# Substitutions in a minibinder against an IrrE N-terminal-like domain protein

The target is the IrrE N-terminal-like domain-containing protein from Candidatus Azambacteria.

Target sequence: MPREKRDRKLSSGDWLVNWFFRRCIQILRSEEWQIQMKPNLRLRHEGEQRSEVLCGMTDFGNNIIYLNPSRRKHPTSDDLAKTLVHELAHILFNSSEDDKFVSHRNIYQIEKIWDRFSENQRKALLSFIPKKYRQKK

Starting binder sequence: SGEKVVYEIIRKYFSKSSAEDFLKVMKENGVDDKIFKKVSKNKDALKFVGLMAKKLKEVLGEGEEPTPEDIKQVASFVAKAVIDIVNN

Computed backbone of the complex, before any changes:
């Protein structure tokens, strides 16, 4: 099938959802980033300003996406996958040299694209979380 | 005006016609003059508009303009996002 001058998927679908989904999958399949499940994931500050338990964290220094498997933070597998999408948004928008450092508010708005993913797209994202942490849907 | 500030951001990536259509969709999704004013004064909201316009341009590629469907999907999402940003 010859490629159209204009990409049909850009003209005929929910390209924003599909674009974001593809970029998330590309990051995960690249194997440049590791997912680590880390109970009691904490943000610590020198001088003890605050210590809080986090749902997830992106470590740009080591290329690690940390996810907290705690059921208090993630009652369902969808909650885990949504947190994974949040961390992937950090990677997608903060690692681009053309983009300024994107604020957490902007990442949270991009995360809402999750609500528009198909069941198959959500399943594909969940497949990158180790099976023992995937809970009943 | 706040609308003009947002227009100029979108205009960086797209034709006048596409930028006007983008703004029209934002208005249809609840961004009235008061919201445009708030957006123009909010750095996170302005960065989000620019981020999404730039990413749309990157997906379409050099020399391509968005279709009406592309604009509806992206601009409606942007409208909802910037309303949330400026009100929270």
């Amino acid at each position: 099938m010859p490629r159209e001058k204009r990409d049909r998927k850009l003209s005929s679908g929910d390209w924003l959802v599909n674009w974001f989904f593809r970029r998330c999958i590309q990051i995960l399949r690249s194997e440049e980033w590791q997912i680590q499940m880390k109970p009691n994931l904490r943000l610590r500050h020198e001088g003890e300003q605050r210590s809080e338990v986090l749902c997830g964290m992106t470590d740009f220094g080591n290329n690690i996406i940390y996810l907290n498997p705690s059921r208090r933070k993630h009652p369902t597998s969808d909650d885990l996958a949504k947190t994974l999408v949040h961390e992937l948004a950090h990677i997608l928008f903060n690692s681009s040299e053309d983009d300024k450092f994107v604020s957490h508010r902007n990442i949270y708005q991009i995360e809402k694209i999750w609500d528009r993913f198909s069941e198959n797209q959500r399943k594909a994202l969940l497949s990158f979380i180790p099976k023992k942490y995937r809970q009943k849907k | 005006s706040g609308e003009k500030v947002v227009y100029e951001i979108i205009r960086k990536y797209f034709s006048k016609s596409s930028a006007e259509d983008f703004l029209k969709v934002m208005k249809e999704n609840g961004v009235d003059d008061k919201i445009f004013k708030k957006v123009s004064k909010n750095k996170d909201a302005l960065k989000f508009v620019g981020l999404m316009a730039k990413k749309l341009k990157e997906v379409l590629g050099e020399g391509e303009e968005p279709t009406p469907e592309d604009i509806k999907q992206v601009a409606s999402f942007v409208a909802k996002a910037v309303i949330d940003i400026v009100n929270n």

Nothing here has been measured in the lab: the structures and the effects on binding are all model predictions.

## E58M

E58M, in helix 4 of the binder, gives a poorer predicted binder than the starting design, which remains the parent sequence. The substitution trades a negative charge for a flexible hydrophobic side chain. Neither version can be placed reliably on the target, so there are no contacts to explain the difference.

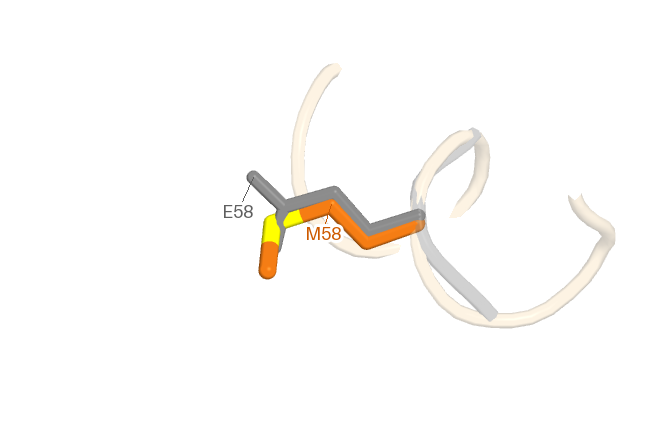
E58M with the old binder laid onto the new pose, the old side chain in gray and the new one in orange; target residues, blue in close-ups, are too distant to be drawn. Here and below, any dashes link polar atoms that lie close in one sampled model; a bond that most other predictions lack is treated as absent in the text.

## K47Q

With K47Q, also in helix 4, computed binding goes up sharply, and the binder now has a well-defined position on the target. Q47 hydrogen bonds to the backbone of target F101 and S103, both loop residues, and to target N106. An amide can both donate and accept hydrogen bonds, whereas lysine's amine only donates and is costly to bury, which probably explains the better fit. K47Q joins the parent sequence.

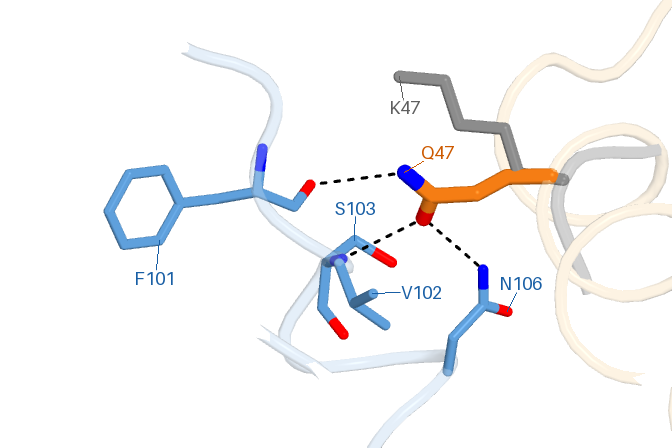
K47Q with target F101, V102, S103 and N106.

## F48I

At the next position, F48I is predicted to destabilize the complex and is dropped. F48 lies against N106, Q109 and I110 on a target helix. Isoleucine keeps N106 and Q109 but misses I110, while binder D44 picks up a contact with target R105. The lost contact need not be the cause, since a side chain branched at its beta carbon may simply fit this helical position less well.

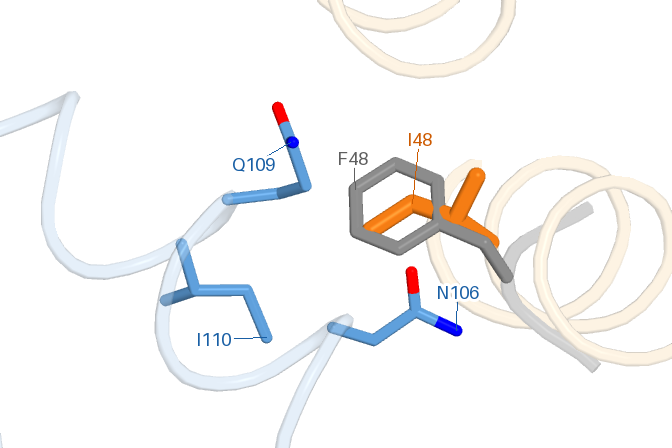
F48I with target N106, Q109 and I110.

## D84Q

Predicted affinity is much lower with D84Q in helix 5, so aspartate stays. D84 rests against target Q109, hydrogen bonds to it and forms a salt bridge with target K112. With glutamine, the model no longer finds a dependable binding arrangement. Glutamine can still hydrogen bond, which suggests that the negative charge, the shorter reach of aspartate, or both are what matter.

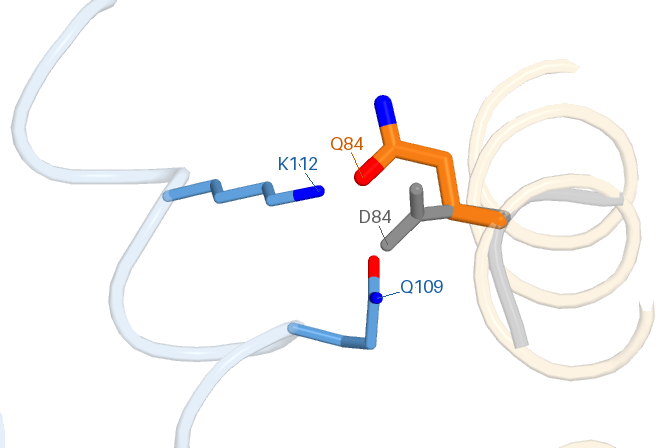
D84Q, with the variant laid onto the earlier design's pose, beside target Q109 and K112.

## A81G

A81G, a turn earlier in helix 5, is predicted to be tolerated, with no gain, and is not kept. Alanine's methyl group touches target Q109, which glycine only grazes. Binder F48 also loses target I110, while binder D44 gains target R105. The methyl group appears to contribute little.

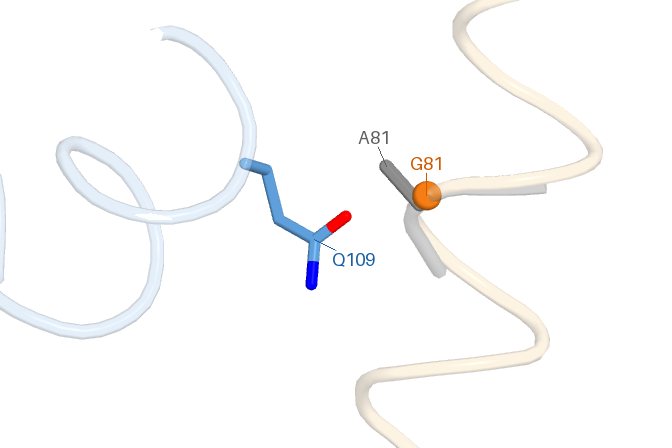
A81G with target Q109.

## V59F

Computed binding is about unchanged by V59F in helix 4, and the parent sequence keeps valine. Both side chains sit against target W15 and W19, so valine may already supply the hydrophobic surface these rings need. The variant also loses the salt bridge between binder D70 and target R3, at no evident net cost.

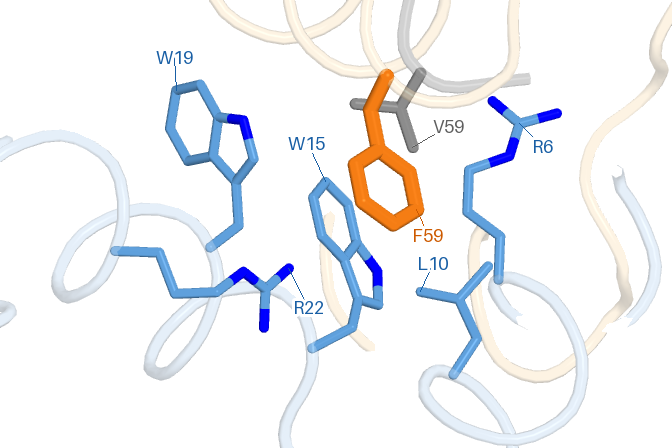
V59F with target W15 and W19 and the nearby R6, L10 and R22.

## D70M

D70M in helix 5 is predicted to stabilize the complex. Aspartate's salt bridge with target R3 gives way to a contact between methionine and target W15, and binder M52 shifts from target L16 to F93. Covering a tryptophan with a nonpolar side chain is plausibly worth more than a charge pair that competes with water. The parent sequence now carries K47Q/D70M.

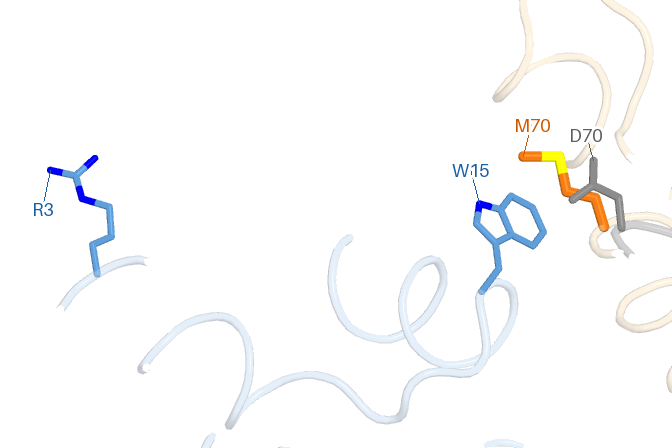
D70M with target R3 and W15.

## Q73F

Q73F, a turn further along helix 5, lowers predicted affinity and is set aside. Q73 contacts target D14 and W15 and hydrogen bonds to the backbone of W15 and L16. Phenylalanine still touches D14 and W15 but cannot make those bonds, which is the likely cost. Binder M52 regains target L16, but binder K80 ends up near target R116, where the two positive charges may add a penalty.

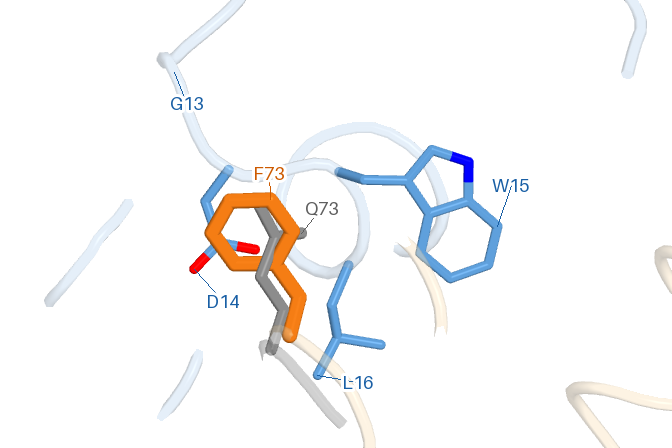
Q73F with target G13, D14, W15 and L16.

## F48T

Back in helix 4, F48T is predicted to be strongly damaging and is not carried forward. Threonine hydrogen bonds to target N106 through both its side chain and its backbone, but the ring's packing against target N106, Q109 and I110 is gone. Binder Q47 settles against N106, while binder I85 loses its packing with target R105. The new polar contacts apparently cannot replace a large hydrophobic side chain.

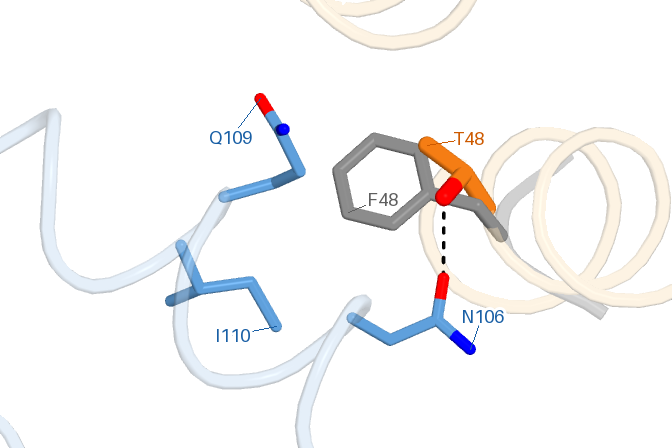
F48T with target N106, Q109 and I110.

## L51V

L51V in helix 4 leaves predicted affinity about where it was, and leucine is retained. L51 reaches both F93 and V102 of the target, whereas the shorter valine reaches only F93. The V102 contact seems dispensable, at least while a hydrophobic side chain still meets F93.

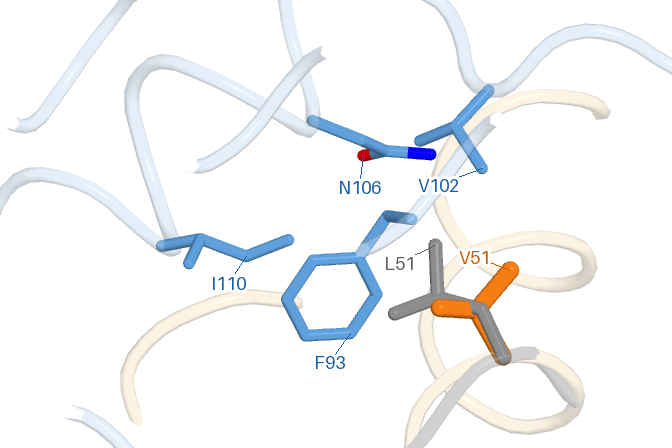
L51V with target F93, V102, N106 and I110.

## K54H

The helix 4 variant K54H is about as good a predicted binder as the parent sequence, which it does not replace. K54 hydrogen bonds to target S96 and forms salt bridges with target D98 and D99, while histidine makes no consistent contact. The contacts alone do not explain the neutral result. One possibility is that these charge pairs gain little over interacting with water.

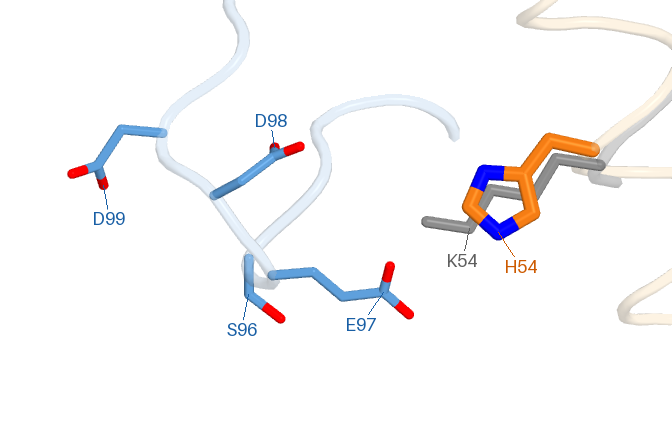
K54H with target S96, E97, D98 and D99.

## K55D

Computed binding goes down steeply with the neighboring charge reversal K55D, so lysine stays. K55 lies along target W19 and F93 and hydrogen bonds to the backbone of target L92. Aspartate still touches both rings, and even adds a hydrogen bond to W19 and a salt bridge with target R23. However, the L92 bond disappears, as does the contact between binder M52 and F93.

Lysine probably suits this spot because its long hydrocarbon stem covers the rings while its amine reaches the backbone. Aspartate instead holds a negative charge close to the aromatic surface.

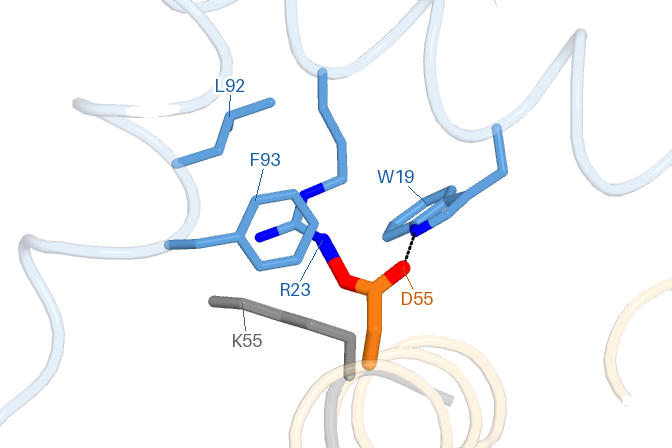
K55D with target W19, R23, L92 and F93.

## A81S

A81S in helix 5 is predicted to be roughly neutral, and alanine remains. Serine contacts target Q109 as alanine does, and its hydroxyl finds no hydrogen bond to the target. Together with A81G, this suggests that small residues are interchangeable here.

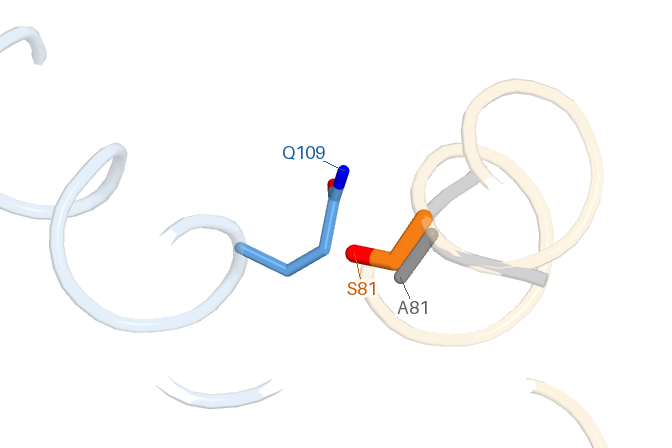
A81S with target Q109.

## I85W

I85W, near the end of helix 5, makes a poorer predicted binder and is discarded. I85 fits against target R105 and Q109, and its backbone hydrogen bonds to R105. Tryptophan keeps the R105 interactions but loses Q109. The hydrogen bond from binder D44 to target S103 and the salt bridge from binder K54 to target D99 also go, so the bulky ring may be shifting how the binder sits.

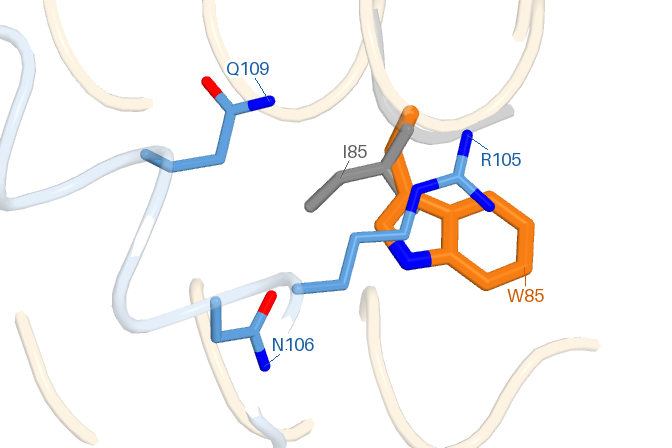
I85W with target R105, N106 and Q109.

## M70I

Predicted affinity holds about steady with M70I in helix 5, and the parent sequence keeps methionine. Isoleucine also rests on target W15, and the salt bridge between binder K54 and target D99 drops out with no apparent penalty. Position 70 seems to need a hydrophobic contact more than a particular shape.

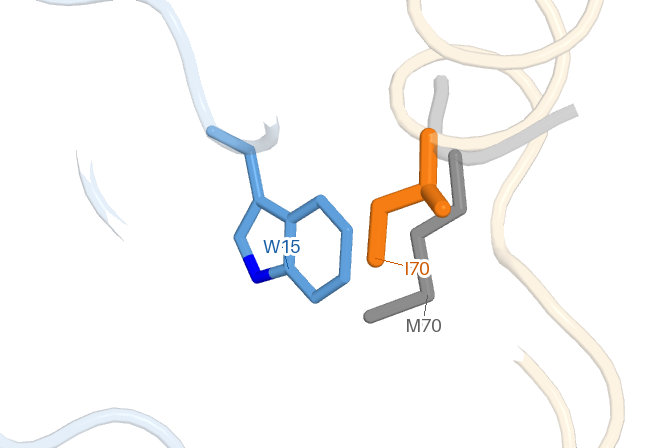
M70I with target W15.

## F48W

F48W in helix 4 is predicted to destabilize the complex severely and is rejected. Phenylalanine fits against target N106, Q109 and I110, but the tryptophan variant cannot be positioned with any certainty. There are no new contacts to inspect, though a reasonable guess is that the double ring is too large for the space.

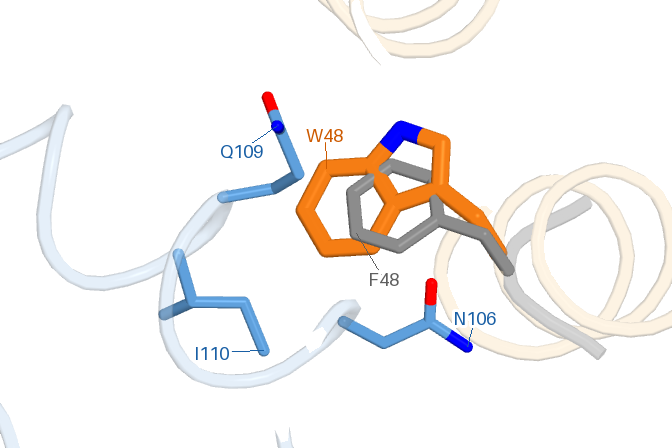
F48W with target N106, Q109 and I110.

## F48L

At the same position, F48L is predicted to be tolerated without being advantageous, so phenylalanine stays. Leucine keeps only the contact with target N106, yet it fares better than isoleucine, which also keeps Q109. Contacts therefore do not explain the order, but shape might. Phenylalanine and leucine are both hydrophobic and branch at the gamma carbon, whereas isoleucine and threonine branch next to the backbone and tryptophan is bulkier.

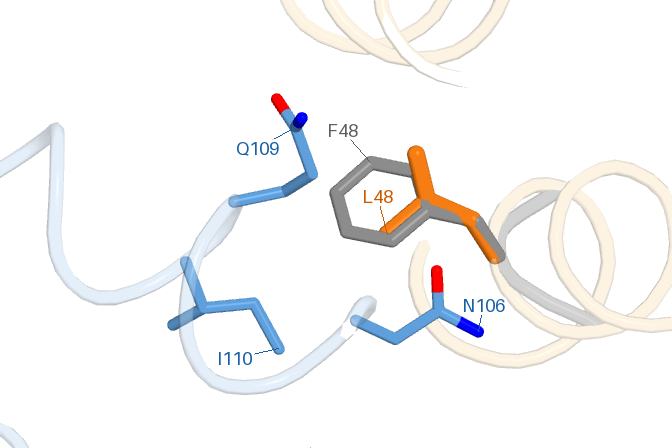
F48L with target N106, Q109 and I110.

## Q73S

Q73S in helix 5 raises predicted affinity and is carried forward. Serine keeps glutamine's contact with target W15 and its hydrogen bond to the backbone of target L16, and trades the W15 backbone bond for one to target D14. Binder M52 gains target L16 and binder E69 gains W15, while binder K54 loses its salt bridge with target D99. The shorter side chain may let the surfaces draw closer while still supplying the hydrogen bonds that phenylalanine cannot.

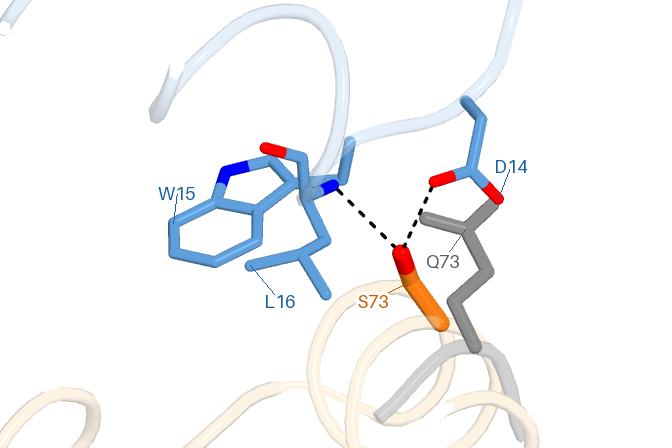
Q73S with target D14, W15 and L16.

## K47Q/D70M/Q73S and what the target wants

The best design of the series is K47Q/D70M/Q73S, a far better predicted binder than the starting sequence, with a confidently modelled interface.

Final binder sequence: SGEKVVYEIIRKYFSKSSAEDFLKVMKENGVDDKIFKKVSKNKDALQFVGLMAKKLKEVLGEGEEPTPEMIKSVASFVAKAVIDIVNN

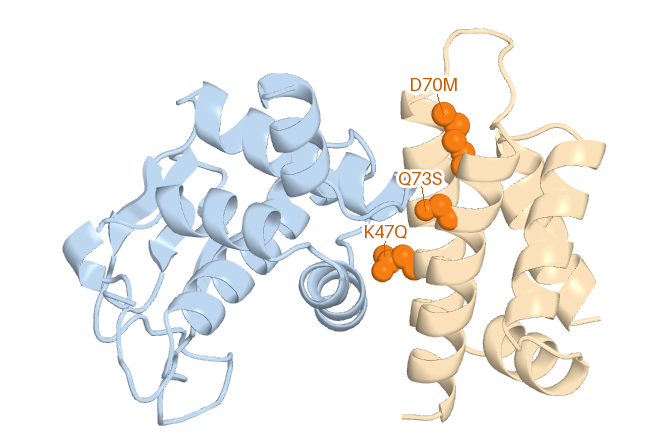
The whole final complex, with the target in pale blue, the binder in pale orange and the side chains of K47Q/D70M/Q73S as orange spheres.

The predictions favor a binder whose helices 4 and 5 cover the target's hydrophobic surface at W15, L16, W19, F93 and I113. Binder L51, M52, L56, V59, M70, V74 and F77 do this, along with the stem of K55. Where these positions are varied among nonpolar residues, there is some freedom: leucine or valine at 51, valine or phenylalanine at 59, and methionine or isoleucine in preference to aspartate at 70.

Along the target helix that carries R105, N106 and Q109, the predictions are stricter about shape. They favor phenylalanine or leucine at binder position 48 and isoleucine over tryptophan at 85, while accepting alanine, glycine or serine at 81.

Among polar residues, the predictions favor glutamine at 47, lysine at 55 and serine at 73, all of which hydrogen bond to the target's backbone, plus aspartate at 84 facing target Q109 and K112. The salt bridges from binder K54 appear to matter much less.

The changes predicted to be damaging at this interface are beta-branched residues or tryptophan at 48, aspartate at 55, phenylalanine at 73, glutamine at 84 and tryptophan at 85. As F48T and K55D suggest, a new hydrogen bond or salt bridge is a poor trade for computed binding when it comes at the cost of a well-fitted nonpolar surface.